Side-chain swaps in a helical minibinder against the Ata19 protein of Actinomycetes

The most distinctive residue of this site is a serine, set in the aspartate-serine-leucine motif by which carrier proteins typically hold their phosphopantetheine arm. Around it the target offers a greasy groove edged with acidic residues. The target is the Ata19 protein from Actinomycetes, and the sequence shown may be one domain of it.

Target sequence: MTATDDTRRDHVIELVKKALADRPHIADPDSLTADTPLGAAGVDSLDLIVIFSYFEKHWAIPFDDDVLDPGLFDTFGSLAATLLAQADAHGRELV

The binder is a minibinder of 77 residues, and its second and third helices face the target.

Starting binder sequence: SNEAKEIKKEIEEQKEIVKELIKNEKASEEAIKELLEQNQKIDKKIKKVPKEEYEELKFMLIAAAILIIKLIFRYLQ

In silico complex, binder last:
Amino acid sequence: MTATDDTRRDHVIELVKKALADRPHIADPDSLTADTPLGAAGVDSLDLIVIFSYFEKHWAIPFDDDVLDPGLFDTFGSLAATLLAQADAHGRELV
Amino acid sequence: SNEAKEIKKEIEEQKEIVKELIKNEKASEEAIKELLEQNQKIDKKIKKVPKEEYEELKFMLIAAAILIIKLIFRYLQ
Repeated sequence: MTATDDTRRDHVIELVKKALADRPHIADPDSLTADTPLGAAGVDSLDLIVIFSYFEKHWAIPFDDDVLDPGLFDTFGSLAATLLAQADAHGRELV
Repeated sequence: SNEAKEIKKEIEEQKEIVKELIKNEKASEEAIKELLEQNQKIDKKIKKVPKEEYEELKFMLIAAAILIIKLIFRYLQ
């Protein structure tokens, strides 16, 4: 179960990289891992808006402010886990 | 610090503007662009604040960003 969750989380990280593909200030995608802090990669609040808009557009995942937790947006791993949890809660499969 | 207090005020003002736009169904490309630019400007200010105050301000700005995402969703419908 944990290994399956890690695989799905890593897939979501790849989707996040796709969402940011047009953002030129983001660090080299090949250097980004689940442990990489979003701030270290150059991700700001606008980039978070871009990421969430991408996921809403492609998978219709709702954006609720009650999912706010400072730790949820610390690293690419925590961000991906948040997106995955929201997708699971709403029956979406992130392919 | 005084810098953190001013940033908190800017964030709360942005949140109120976005809430008003959602309430009045006034989402527009122009309003969204202005909010995104302001949000980015605030983010740059937060990065200059001492580390111990940074996490609270980051949380507050993410909350404002979530409201902007909701506004964008209303616009795209």

In the starting model, binder N39 hydrogen-bonds to target S45, while binder D43 lies close to target D44, a like charge. On helix 3, binder I62, I66, I68 and I69 pack among target L48, I49, F52, L68 and F73, and binder K70 forms a salt bridge with target D65. Structures and outcomes alike are computed: a structure prediction model scores each interface, and no assay has tested any of them. Each design is compared with the current lead, and its swaps are carried forward only if it is predicted to bind better.

The first design carries F59->H/I68->H, and with these swaps the binder's predicted affinity for the target falls. Both residues are on helix 3, where F59 packs on target L68, D69 and P70, and I68 packs on target I49. The model does not place the new complex confidently, so the contacts of the histidines cannot be read. One inference is that histidine, more polar than isoleucine, suits the greasy I49 poorly. The starting design remains the current lead.

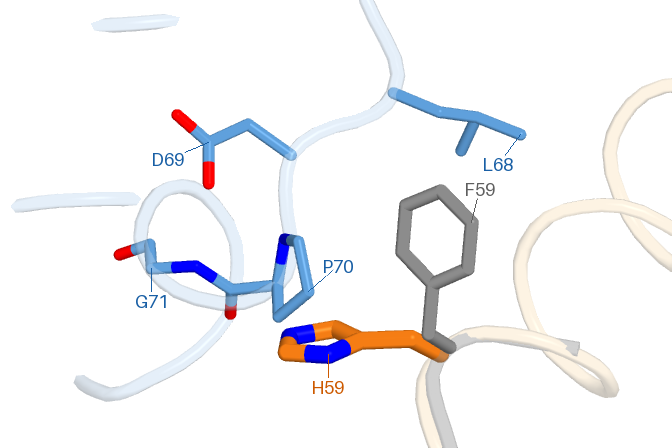
Close-up of F59->H, laid onto the earlier design's pose, with the old side chain in gray, the new one in orange and target residues L68, D69, P70 and G71 in blue. These views use one predicted model apiece and draw its polar contacts as dashes; the text counts only contacts that most of the models share.

The second design, I68->F/K70->R/I72->V, is assessed for its binding to the target, and it is predicted to bind less strongly than the current lead. In the lead, I68 packs on target I49, K70 pairs with the acidic D65, and I72 lies at the margin near I49 and S53. Again the modelled pose is too uncertain to show what replaces these contacts. Arginine keeps the positive charge of K70, so lost charge is not the explanation; phenylalanine may simply be too large beside I49. The lead is unchanged.

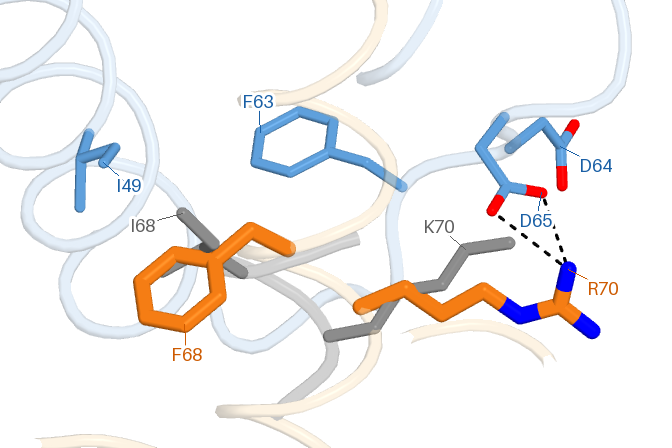
Close-up of K70->R and I68->F with target residues I49, F63, D64 and D65.

The next change is L36->I/L61->F/I66->Q, and its computed effect on the binder's hold on the target is a looser one. L36, on helix 2, packs on target L46 and I49; L61 rests on S45; I66 packs on D65 and L68. None of the new contacts can be read with confidence. Glutamine at 66 puts a polar amide where a greasy side chain met L68, which may be part of the cost, though the swaps are not separated. All three are left behind.

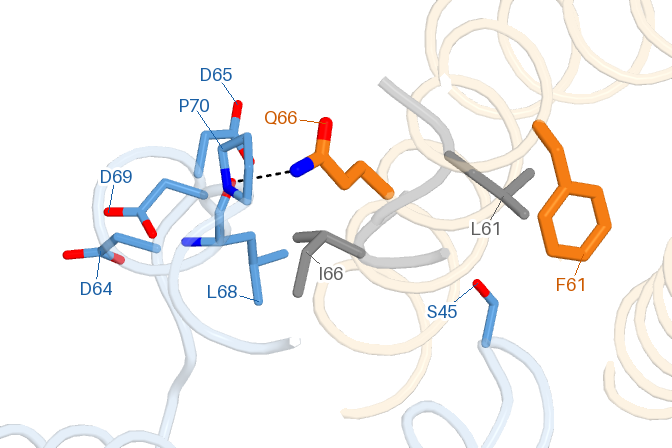
Close-up of I66->Q and L61->F with target residues S45, D64, D65, L68, D69 and P70.

The design with N39->Q/D43->E follows, and the computed verdict is an improved binder. Both swaps lengthen a helix 2 side chain without changing its chemical character. Q39 keeps the hydrogen bond to target S45, and E43 now packs on target D44 while remaining an unfavorable like charge beside it. These contacts do not fully explain the gain, and the pair is not separated. Q39 and E43 are carried forward in the new current lead.

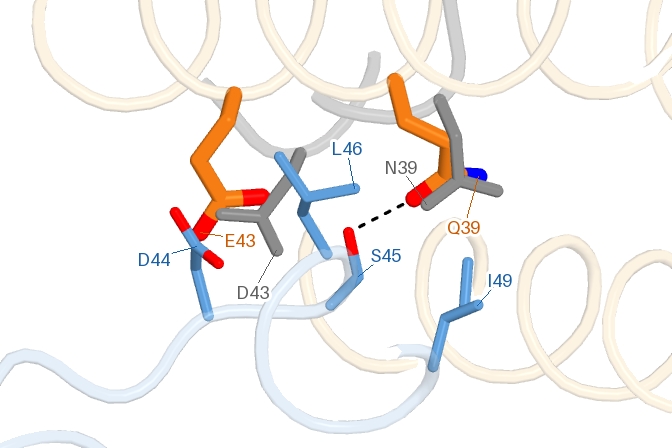
Close-up of D43->E and N39->Q with target residues D44, S45, L46 and I49.

For I66->M/I69->V/F73->W, the predicted affinity shows a large improvement over the current lead. M66 exchanges contacts with D69 and P70 for one with F52, and still packs on L68 and F73. V69 holds I49 and F52 and adds E56 and F63. W73 keeps E56 and spreads onto A60, I61 and P62, while the unchanged I72 now packs on S53. The broad aromatic face of tryptophan probably suits the greasy I61 and P62, but the gain belongs to the three swaps together. All three join the lead.

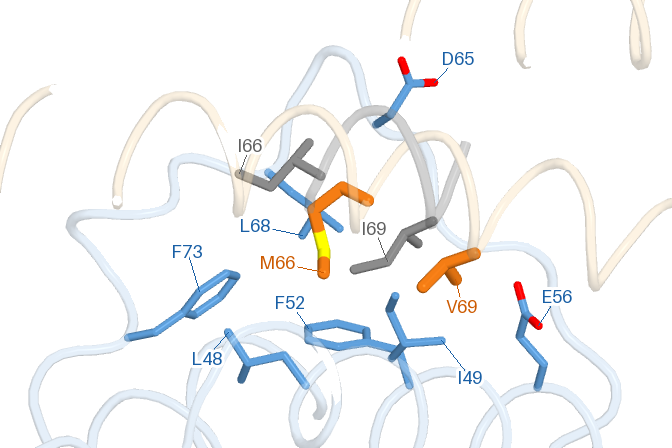
Close-up of I66->M and I69->V with target residues L48, I49, F52, E56, D65, L68 and F73.

Should the binder carry E43->D/L76->N, its predicted affinity for the target holds about steady. D43 retains the hydrogen bonds that E43 makes to the side chain and backbone of target S45, and adds one to the backbone of L46. N76 loses the packing of L76 on target K57, and some contacts of Q39 and V69 also disappear. Aspartate and glutamate share the same charge and hydrogen-bonding character, which may be why so little changes. The lead keeps E43 and L76.

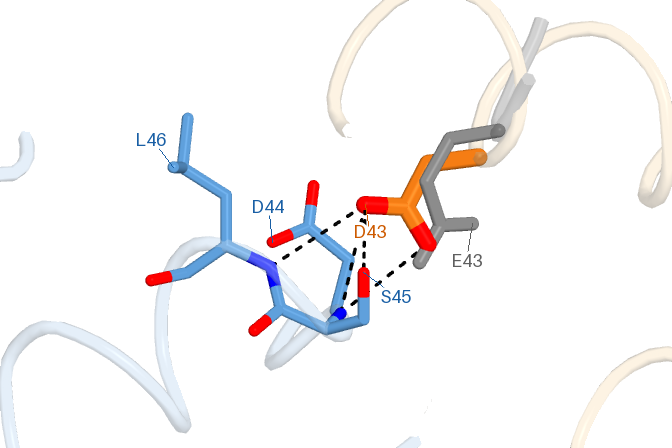
Close-up of E43->D with target residues D44, S45 and L46.

The design M66->Q/L67->N is also assessed for binding to the target, and it is predicted to bind far less strongly than the current lead. Q66 gains hydrogen bonds to the backbone of target D65 and L68, but gives up M66's packing on F52 and F73. N67 loses the contact L67 has with D65. The likely lesson is that polar bonds at 66 do not repay the lost greasy contact, although N67 may contribute. Neither swap is kept.

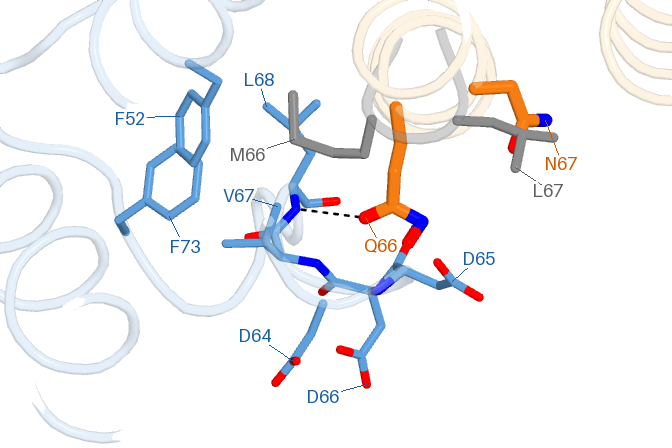
Close-up of M66->Q and L67->N with target residues F52, D64, D65, D66, V67, L68 and F73.

The change L61->V/I72->E/L76->F comes next, and its modelled effect on the hold on the target is looser. V61 still packs on target S45, and F76 still packs on K57. E72 replaces greasy packing on S53 with a hydrogen bond to it, but also brings a negative charge close to target E56. That repulsion is a plausible reason for the decline. The lead stays as it is.

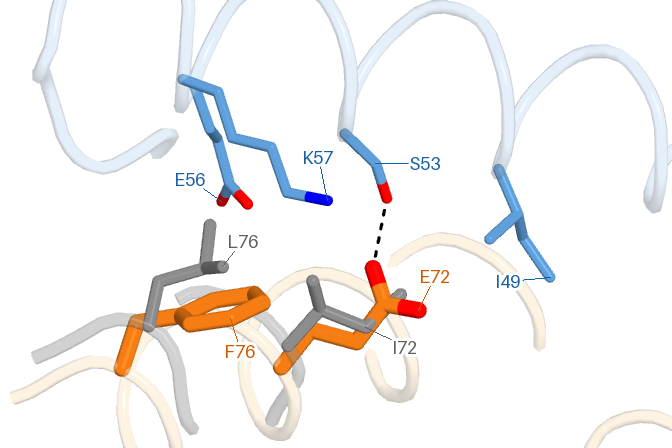
Close-up of I72->E and L76->F with target residues I49, S53, E56 and K57.

The design with F59->W/M66->R/W73->L receives a computed verdict of badly impaired binder. F59 packs on target P70, M66 on F52, L68 and F73, and W73 on E56, A60, I61 and P62. The model offers no trustworthy placement for the new side chains. A charged arginine is likely to sit badly among F52, L68 and F73, but the loss of W73 comes at the same time. The lead retains all three original residues.

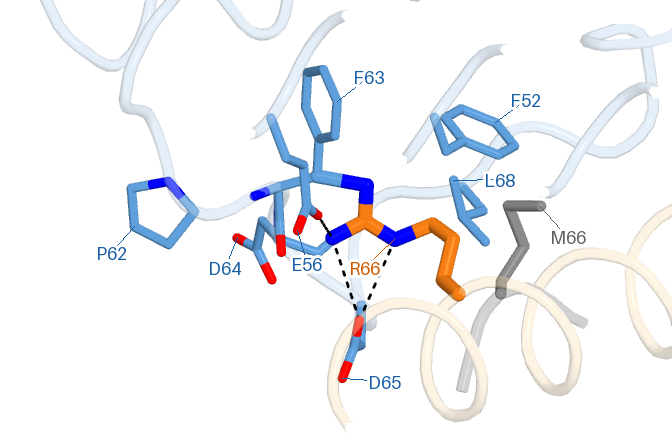
Close-up of M66->R with target residues F52, E56, P62, F63, D64, D65 and L68.

For E43->V/A65->M/W73->V, the predicted affinity shows a large decline from the current lead. E43 is the hydrogen-bonding partner of target S45, A65 packs on I49, and W73 covers the stretch from A60 to P62. The pose is again uncertain. Valine has no polar group with which to replace E43's bonds to S45, a probable part of the loss, but the other swaps may matter as much. None is carried forward.

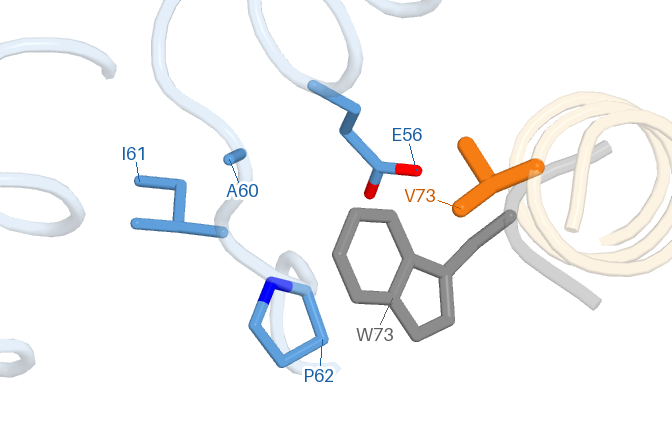
Close-up of W73->V with target residues E56, A60, I61 and P62.

Should the binder carry L61->F/M66->R/L76->I, its affinity for the target is predicted to fall steeply. L61 packs on S45, M66 on F52, L68 and F73, and L76 on K57. No new contact can be assigned reliably. Arginine at 66 is again the only swap here that brings a charge into a greasy setting, which makes it a reasonable suspect. The lead is not replaced.

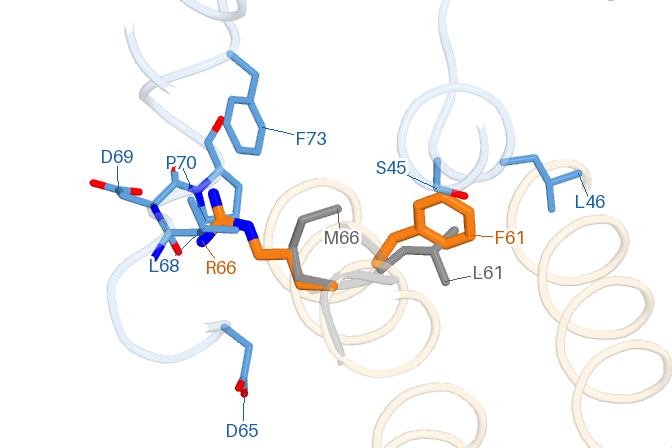
Close-up of M66->R and L61->F, laid onto the earlier design's pose, with target residues S45, L46, D65, L68, D69, P70 and F73.

The design M66->R/L67->M/L76->F is assessed for its hold on the target in turn, and it is predicted to bind far less strongly than the current lead. L67 packs on D65 and L76 on K57, and both swaps there keep a greasy side chain. The modelled pose cannot be trusted in detail. M66->R is the one swap common to this design and the two other arginine designs, so the inference against a charge at 66 grows firmer, though no design tests it alone. M66 stays.

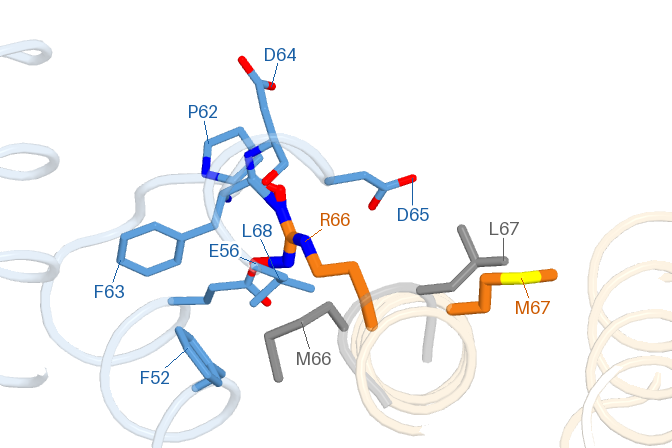
Close-up of M66->R and L67->M with target residues F52, E56, P62, F63, D64, D65 and L68.

The change L36->F/Q39->N/L61->A follows, and its computed effect on the binder's hold is neither clearly tighter nor looser. F36 keeps L46 and I49 and adds V50. N39 keeps the hydrogen bond to S45 but loses I49, and A61 scarcely reaches S45. Each position on helix 2 keeps its chemical character, which may explain the steady result. The lead is unchanged.

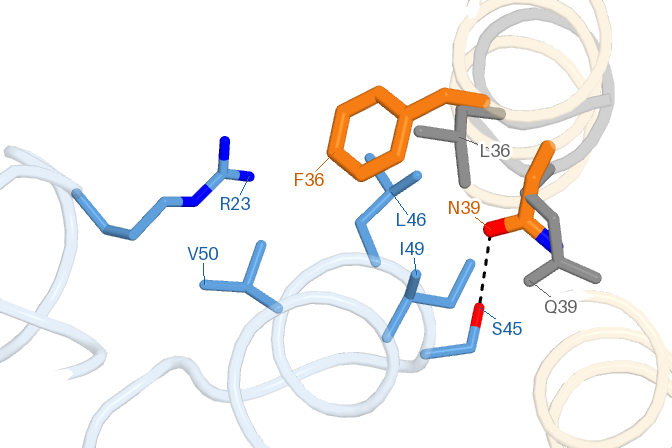
Close-up of Q39->N and L36->F with target residues R23, S45, L46, I49 and V50.

The design with A63->I/A65->V/L67->W receives a computed verdict of severely impaired binder. I63 gains packing on L68, and V65 reaches S45, L48, I49 and F52, so these positions touch more of the target than before. Yet Q39 loses its hydrogen bond to S45, and L36 loses I49. Bulkier side chains on helix 3 may displace the helix 2 contacts. All three swaps are dropped.

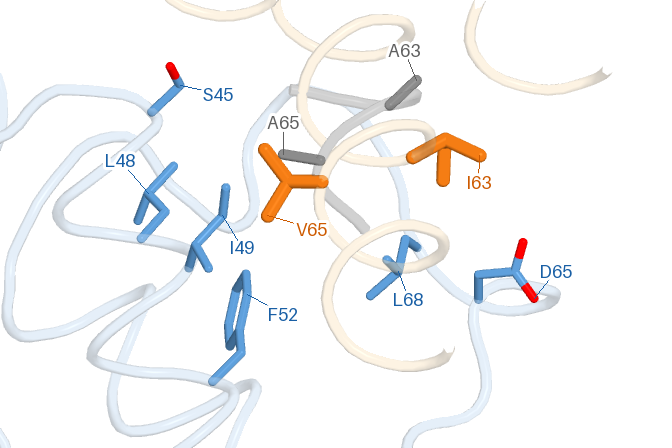
Close-up of A65->V and A63->I with target residues S45, L48, I49, F52, D65 and L68.

For Q40->Y/F59->E/A63->E, the predicted affinity shows an improvement over the current lead. Y40 packs on target L46, as Q40 does. E59 only grazes P70, where F59 packs, and E63 has no lasting contact with the target. A65 gains S45 as L61 loses it. The contacts do not explain the gain, and the swaps are not separated. Y40, E59 and E63 enter the new current lead.

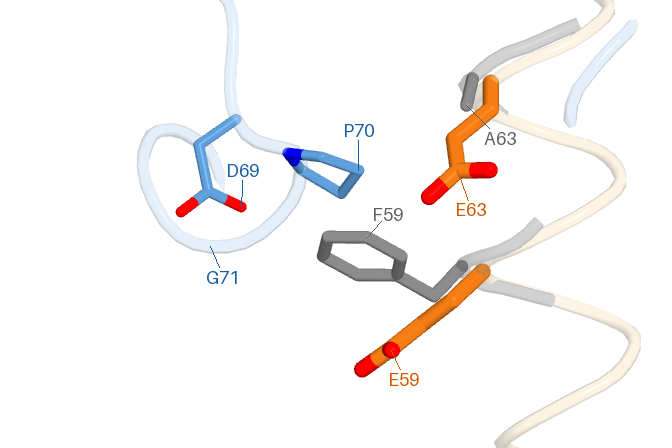
Close-up of F59->E and A63->E with target residues D69, P70 and G71.

Should the binder carry V69->M/W73->M/L76->M, its predicted affinity for the target falls heavily. M69 keeps F52 and gains S53, but loses I49, E56 and F63. M73 keeps E56 and gains F63, but loses A60, I61 and P62. M76 loses K57, as N76 does without a clear penalty. Methionine lacks the broad aromatic surface of W73, a likely contributor to the decline. The lead keeps V69, W73 and L76.

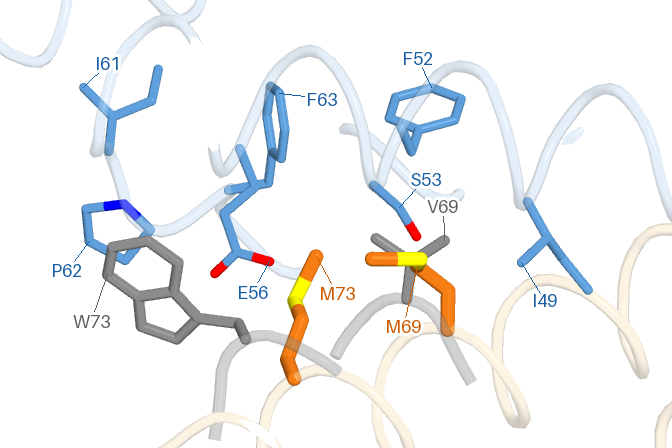
Close-up of V69->M and W73->M with target residues I49, F52, S53, E56, I61, P62 and F63.

The design L61->R/K70->G is likewise assessed for binding to the target, and it is predicted to bind far less strongly than the current lead. L61 barely meets S45 in the lead, whereas K70 makes the salt bridge with D65. The new pose is not reliable, but glycine has no side chain with which to restore that charge pairing, so its loss probably contributes. Neither swap is retained.

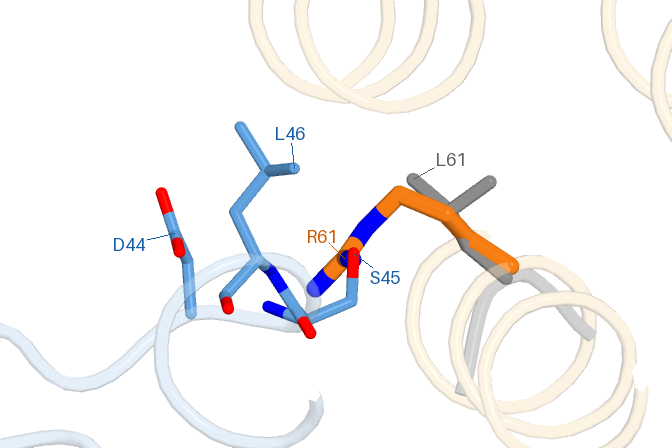
Close-up of L61->R, laid onto the earlier design's pose, with target residues D44, S45 and L46.

The best design overall is therefore the lead that carries N39->Q, Q40->Y, D43->E, F59->E, A63->E, I66->M, I69->V and F73->W. It is predicted to bind far better than the starting design, with a confidently modelled interface.

Final binder sequence: SNEAKEIKKEIEEQKEIVKELIKNEKASEEAIKELLEQQYKIEKKIKKVPKEEYEELKEMLIEAAMLIVKLIWRYLQ

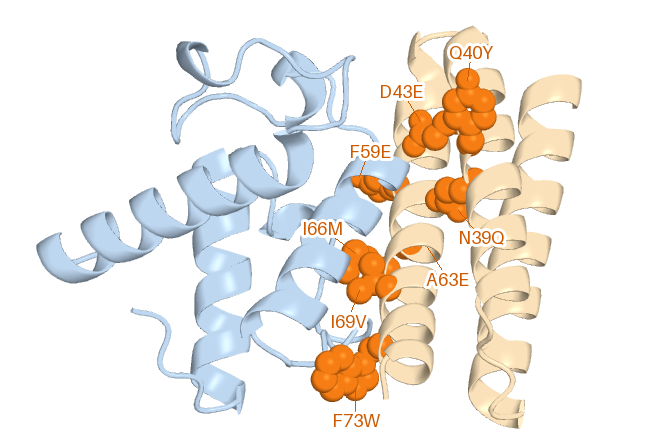
The whole final complex, with the target in pale blue, the binder in pale orange and the side chains that differ from the start shown as orange spheres.

What this target wants, as far as the predictions go, is a polar anchor at S45 beside a greasy helix. On helix 2, the predictions favor an amide at 39 and an acid at 43, both bonded to S45; the shorter and longer forms of each score much alike in the later designs. A greasy residue at 36 suits L46 and I49, with leucine the safe choice.

On helix 3, position 66 calls for an uncharged, greasy side chain, best as methionine; glutamine and arginine appear only in designs that decline. Position 73 favors tryptophan against A60, I61 and P62, since leucine, valine and methionine all accompany large losses. Valine at 69 and isoleucine at 68 and 72 are the best supported choices near I49, F52 and S53, and a small alanine at 65 is safer than valine or methionine. Lysine at 70 should stay opposite D65. Positions 59 and 63 tolerate glutamate at the edge of the interface, and leucine at 76 seems dispensable. The things to avoid are charge or polarity at 66, a new acid near E56, and extra bulk on helix 3 that may cost the contacts with S45. Because every design combines swaps, these remain preferences of the model, not proven effects of single residues.